# Reading a nanobody interface with a Tc1-like transposase domain

The starting design is a 117-residue nanobody set against a bacterial Tc1-like transposase DDE domain-containing protein. Its CDR3 loop pairs with a target strand and leans on a neighbouring helix, while CDR1 and CDR2 reach charged side chains nearby. Every structure and binding outcome here is computed, not measured.

Target sequence: MAVDEALKGNRNNLPVLVMFQDEARFGRLSLPQRCWAPAPMRPVVVQGVVREYSYTYAALAPMSGEMDWMIASSMNTTEMTAFLRHVGSRHSDQFVVMVLDGAPSHRAIQLAIPENMALVRLPPYSPELNPVEHLWDEIREKHFANRVFDSVGAVIAQVVDAIDNWESSPDAVRSLSAWPWIVESLQSS

Starting nanobody: QVQLVESGGGLVQAGGSLRLSCAASGITISTYDMAWYRQDPGKQRALVARISYGGRIYYDDSVKGRFTISRDNAKNTVHLQMNSLKPEDTAVYYCNAQGNYVPAEYWGQGTQVTVSS

This is the structural model for those sequences.
């Protein structure tokens, strides 16, 4: 099993922490789902006119409710490497098994992995297997729906406010992410 | 411009104490994980102690019970109290700040600590 192979990197027998990782893009405009519903109070907002974005990297630990996050201006191998180093440093007394998708940036030969970490890739095109997608859904629904932001800084502030609430609420993170199949898989391993 | 400036290094006899200080400017350390690293010649920097912005503290096993990391958010400073120093503690010590924004990491210039037998 892929987790068992990843655990061969745990040479110091550190306590294991399994985390799920994903990236999300947040922009100054919430793209309308349909024009029929939008309130006319924002008639000057044009879909896709403003293309300034912020990128959020997040990792969730379903069993503990811990999470780590990072804001970046792009989504590439350099930023992913910075994020993995950030997570590894925050859990230096643990061995992190990081479950992520198979995006090209995650497959780059240049991706430097911390000594206390191993990567496990989800099957391609399987977002339903990654509980971090539900974090993005919650943030977008509660904090971004039908919103227009004056700057990328305002977008970042909104994301940070939302993530701070999640980071400070381990029980909420567990409820979001500790799905029966994940819990069963981690316990039977 | 972000700067981390270390001070308090120097020469000390084995069994003695030093207090390293790191003054930060250009960032507010209350939202940063602050850390001290050491570097031996020809080696990569190694984590000595870390204090997260949430208050969680980590020490390398070789310094537990002898070193204490602390932060003073009001003064924007981080300290490393180094007690019961050993010759093996001789190294250059670096202040490190890690945040949740890229560029996520900043380093100081380093301060030499030398422990004589």

Numbering runs sequentially along each chain, without an antibody scheme. All changes are in the nanobody, and each mutant is compared with the reference, the best design so far.

## The helix bearing target H86 and R90

Problem: R50 in CDR2 rests on target S89 and R90. Rank R50Q against the reference: which binds more strongly?

Solution: The reference is predicted to bind far more strongly. The mutant has no reliable pose, suggesting that arginine's reach or charge matters here.

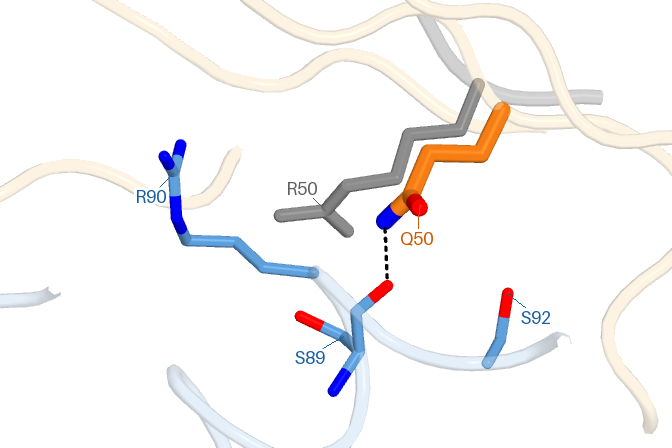
R50Q near target S89, R90 and S92, with the old side chain gray, the new one orange and target residues blue. Throughout, dashed lines are the polar contacts of just the one model drawn; some don't hold up in repeat predictions, and the text doesn't count them.

Problem: R50L replaces the same arginine, while Q98R replaces a CDR3 glutamine lying against target H86. Is this mutant affinity-enhancing, affinity-reducing or neutral?

Solution: It is predicted to reduce affinity sharply, and its placement is uncertain. Losing R50 could suffice, so Q98R cannot be judged separately.

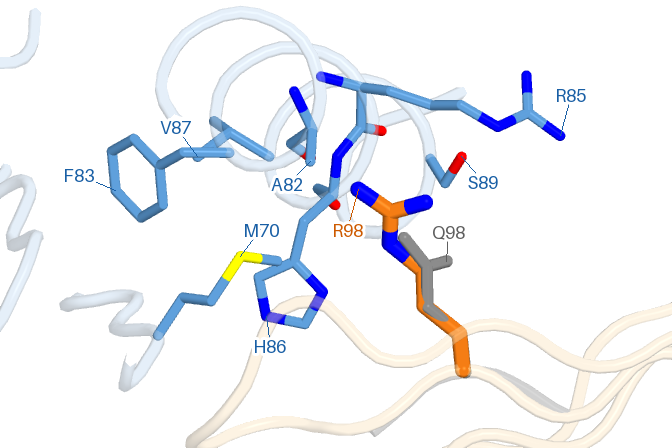
Q98R laid onto the earlier pose, near target R85, H86 and S89.

## Hydrophobic and polar contacts of CDR3 and CDR2

Problem: V102 in CDR3 touches target M70, A72 and E79, and its backbone hydrogen-bonds to that of target I71. Does V102L tighten or loosen the modelled complex?

Solution: Neither; it is essentially unchanged. Leucine makes the same contacts, so its extra carbon apparently adds little.

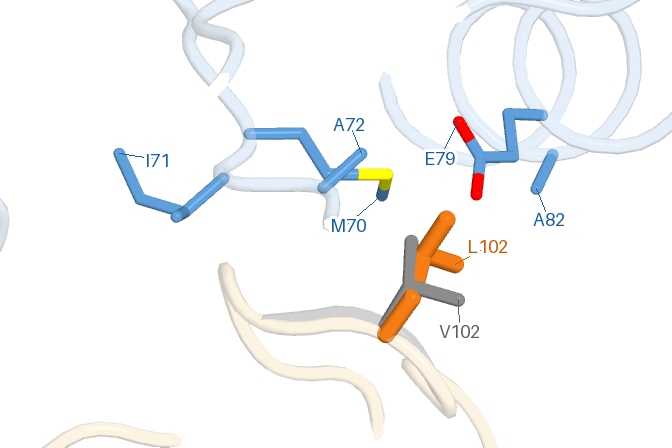
V102L beside target M70, I71, A72 and E79.

Problem: Y53 in CDR2 lies against target E167 and hydrogen-bonds to it. Which binds more strongly, Y53F or the reference?

Solution: The reference, by a wide predicted margin. The mutant finds no dependable pose. Only a hydroxyl is removed, which points to its bond with the carboxylate as important.

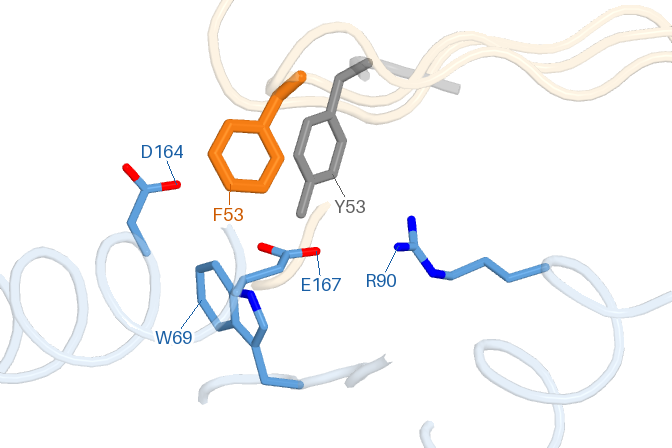
Y53F near target W69, R90 and E167.

Problem: V102F alters the valine on target M70, A72 and E79, and E105F removes a CDR3 salt bridge to target R85. Classify their joint effect on affinity.

Solution: Affinity-enhancing, by prediction. F102 keeps the valine's contacts and adds target T78 and A82, while F105 lies across target R85, H86 and S89. Nanobody Q98 also gains a hydrogen bond to the target H86 backbone. Broader packing may explain the gain, though this mutant cannot apportion it. Both changes enter the reference.

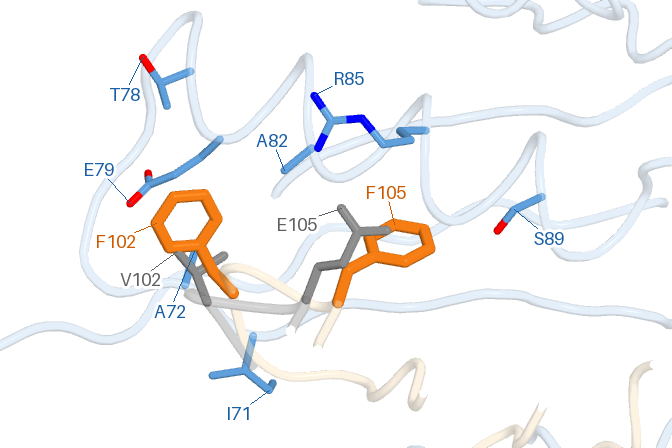
V102F and E105F among target A72, T78, E79, A82, R85 and S89.

## The strand around target I71

Problem: In CDR3, N100 touches target W69 and hydrogen-bonds to target H86 and the I71 backbone, while Y101 rests on I71. Do N100I and Y101I together tighten or loosen the complex?

Solution: They loosen it greatly in the model, leaving no trustworthy pose. Isoleucine offers neither an amide nor a ring, and either loss could be responsible.

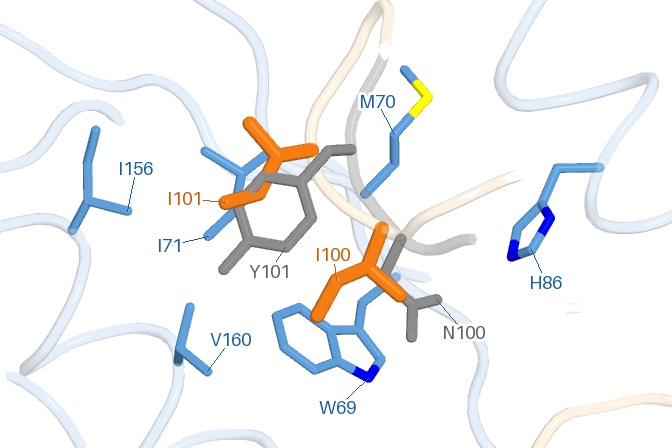
N100I and Y101I near target W69, I71, H86 and V160.

Problem: A104 in CDR3 only grazes target M70 and H86. Rank A104N against the reference.

Solution: The mutant is predicted to bind more strongly. Asparagine settles against target M70, plausibly filling space that alanine leaves open. N104 joins the reference.

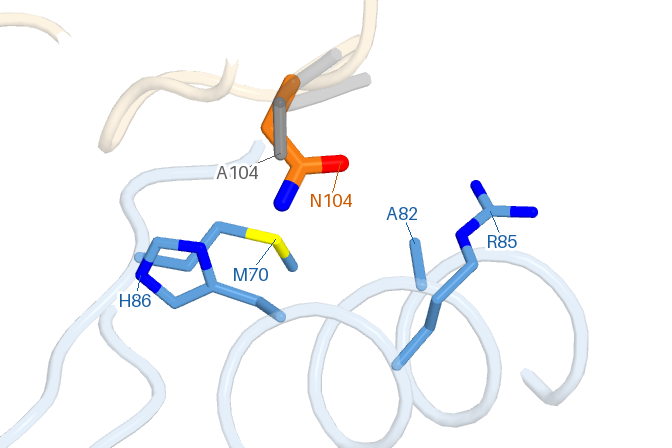
A104N near target M70, A82, R85 and H86.

Problem: N100 now hydrogen-bonds to the target W69 backbone as well as to H86 and I71. How would you classify N100V?

Solution: As strongly affinity-reducing in the prediction. Valine keeps the W69 packing and the backbone pairing with I71, but loses the other hydrogen bonds, which probably make the amide valuable. Nanobody D33 also stops packing on target R90.

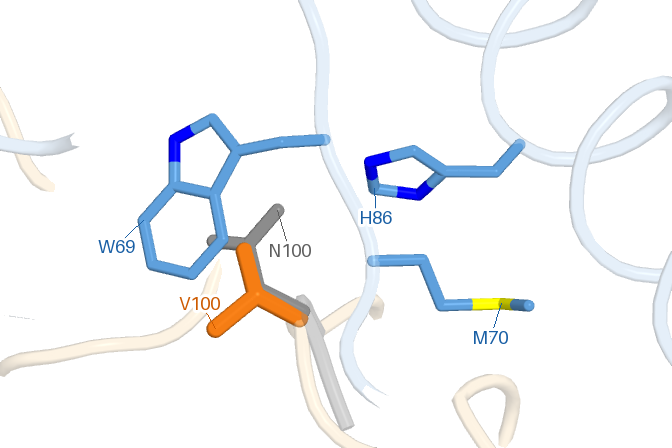
N100V beside target W69, M70 and H86.

## Charged partners of CDR2

Problem: R56 in CDR2, initially paired with target D93, forms a salt bridge with target E66 in the current reference. Does R56T tighten or loosen the complex?

Solution: The modelled complex loosens greatly. Threonine makes no lasting target contact, presumably because it is short and uncharged.

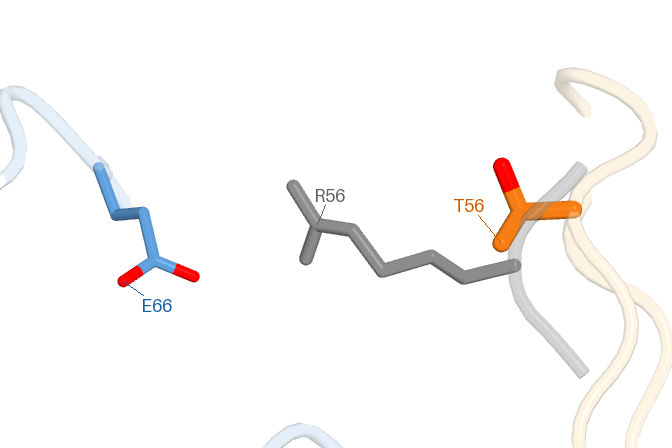
R56T near target E66.

Problem: R50 rests on target S89 and bonds to its backbone, while N100 bonds to target W69, I71 and H86. Rank R50Q plus N100E against the reference.

Solution: The reference is predicted to be far stronger, and the mutant cannot be placed with confidence. R50Q is already damaging alone, so the glutamate's effect is unresolved.

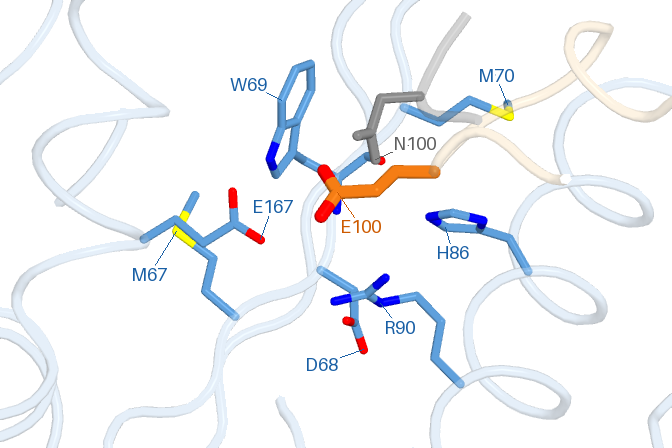
N100E laid onto the earlier pose, near target W69, H86 and R90.

Problem: Y53R and R56Q replace the residues that meet target E167 and E66, respectively. Is the pair enhancing, reducing or neutral?

Solution: It reduces predicted affinity. R53 forms a salt bridge with target E167 but sits near the like-charged R90. Q56 holds no steady contact, and nanobody D33 loses its packing on target R90. Repulsion and the missing E66 bridge may both contribute.

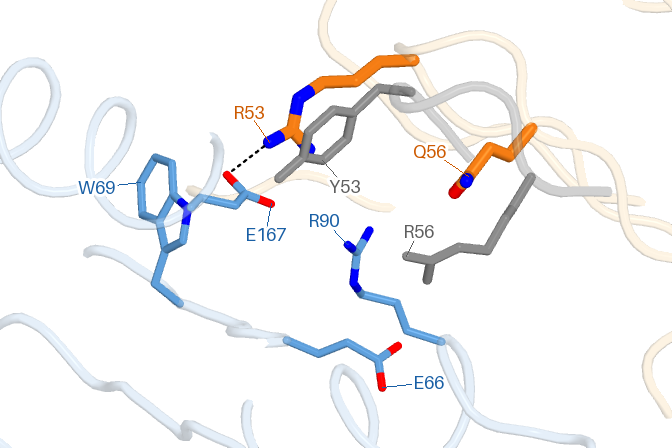
Y53R and R56Q near target E66, R90 and E167.

## Aromatic side chains at the interface

Problem: F102 spans target M70, A72, T78, E79 and A82. Does F102R tighten or loosen the complex?

Solution: It loosens it severely in the model, and no reliable pose emerges. Despite target E79 nearby, this largely nonpolar patch probably accommodates a charge poorly.

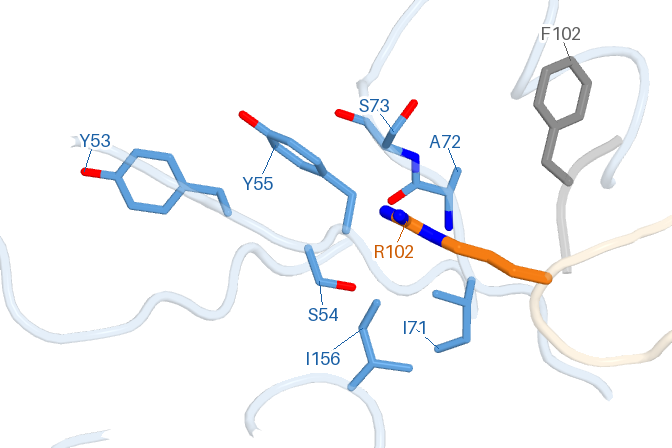
F102R laid onto the earlier pose, near the target's Y55, I71, A72 and S73.

Problem: Y101 lies against target I71 and V160. Which binds more strongly, Y101Q or the reference?

Solution: The prediction heavily favors the reference. The mutant's pose is uncertain, but a flexible amide is likely a poor substitute for a ring on these hydrophobic residues.

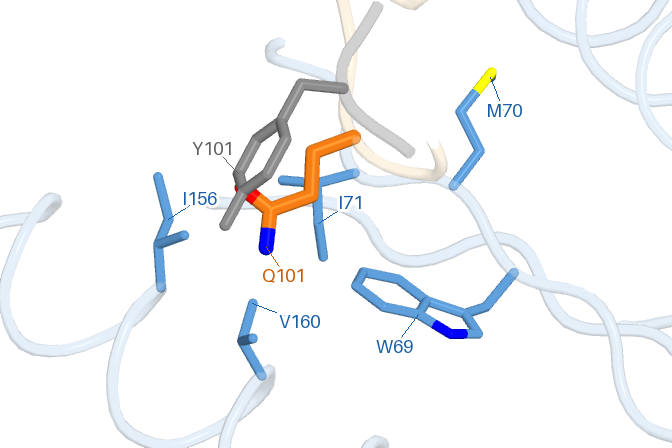
Y101Q laid onto the earlier pose, near target I71, I156 and V160.

Problem: Y58 in CDR2 rests on target D93. Classify the effect of Y58F on affinity.

Solution: Neutral, as computed. Phenylalanine keeps the contact, so this hydroxyl, unlike that of nanobody Y53, seems dispensable. The reference retains Y58.

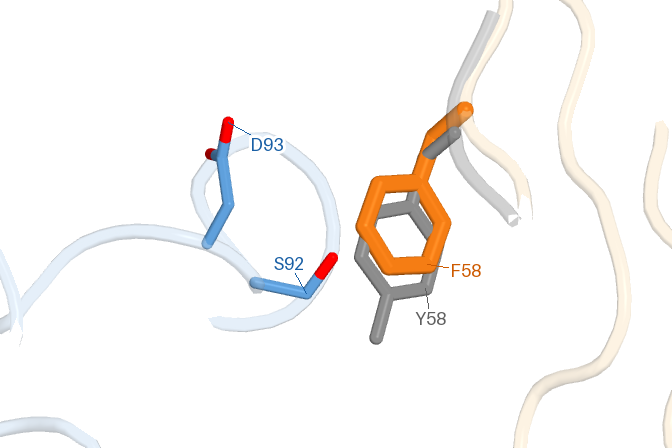
Y58F beside target S92 and D93.

## CDR3 along the helix face

Problem: F105 lies on target R85 and H86. Does F105E, which restores the starting residue, tighten or loosen the complex?

Solution: It tightens the modelled complex. Glutamate packs on target R85 and recovers the salt bridge. Charge pairing apparently outweighs the ring's packing, even though nanobody D33 loses packing on target R90 and nanobody Q98 its bond to the target H86 backbone. E105 is carried forward.

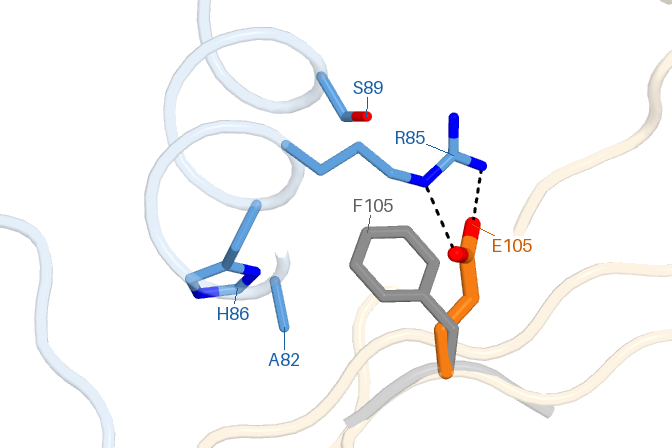
F105E near target A82, R85, H86 and S89.

Problem: Q98 now hydrogen-bonds to target H86 and S89. Rank Q98A against the reference.

Solution: They look equivalent in the prediction. Alanine hardly reaches target H86, so the contacts do not explain the tie; those hydrogen bonds may add little. Q98 stays.

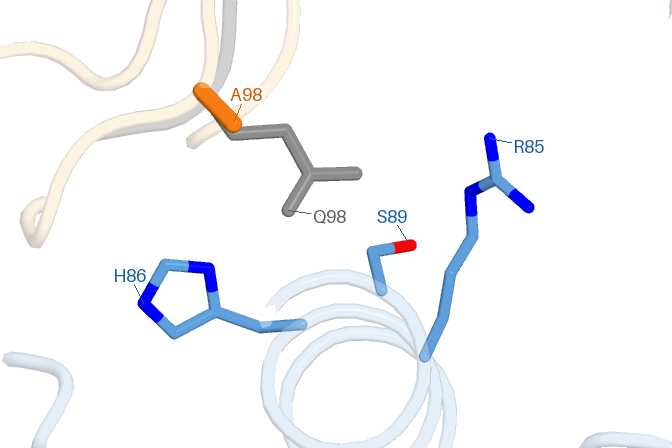
Q98A near target R85, H86 and S89.

Problem: F102 still covers target M70, A72, T78, E79 and A82. Classify the reversion F102V.

Solution: Strongly affinity-reducing, by prediction. Valine keeps the backbone pairing with target I71 but gives up T78 and A82. This isolates the phenylalanine's benefit, which likely comes from spanning both strand and helix.

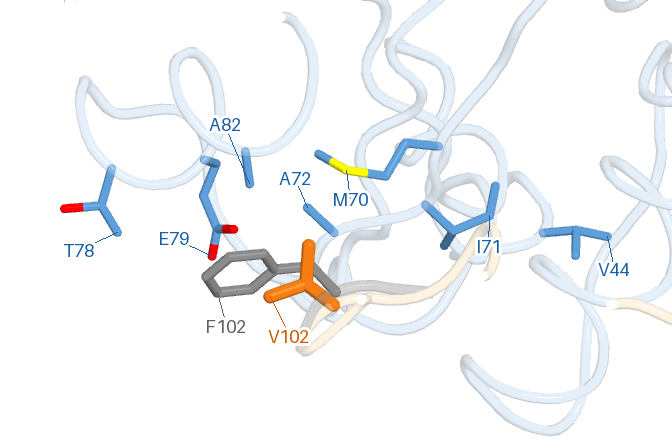
F102V among target M70, A72, T78, E79 and A82.

## What this target wants

The best design carries V102F and A104N. It has a confidently modelled interface and is predicted to bind far more strongly than the start.

Final nanobody: QVQLVESGGGLVQAGGSLRLSCAASGITISTYDMAWYRQDPGKQRALVARISYGGRIYYDDSVKGRFTISRDNAKNTVHLQMNSLKPEDTAVYYCNAQGNYFPNEYWGQGTQVTVSS

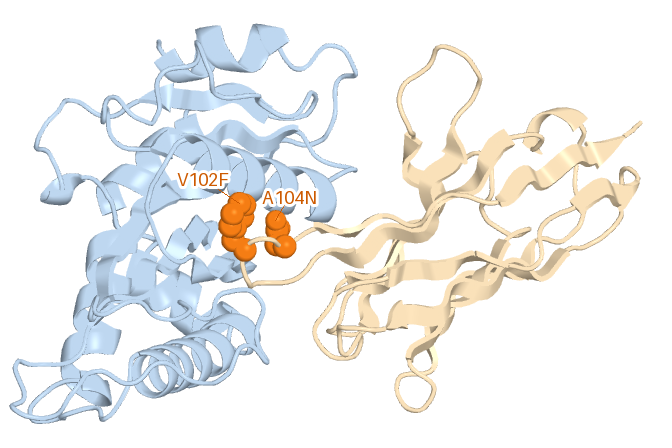
The whole final complex, with the target pale blue, the nanobody pale orange and side chains that differ from the start as orange spheres.

The predictions favor a CDR3 paired with the target strand at I71. It is supported by a hydrogen-bonding asparagine at nanobody position 100, tyrosine at 101, and phenylalanine at 102, where the ring reaches the helix. Asparagine suits 104 beside target M70, and glutamate suits 105 opposite target R85.

In CDR2, they favor arginine at 50 near target S89, tyrosine at 53 for target E167, and arginine at 56 for target E66. Nanobody D33 pairs with target R90 but is never varied. Phenylalanine at 58 and alanine at 98 are tolerated.

The modelled results argue against shortening and neutralizing either arginine, removing the hydroxyl at 53, placing a nonpolar residue at 100 or glutamine at 101, and putting arginine or a small side chain at 102.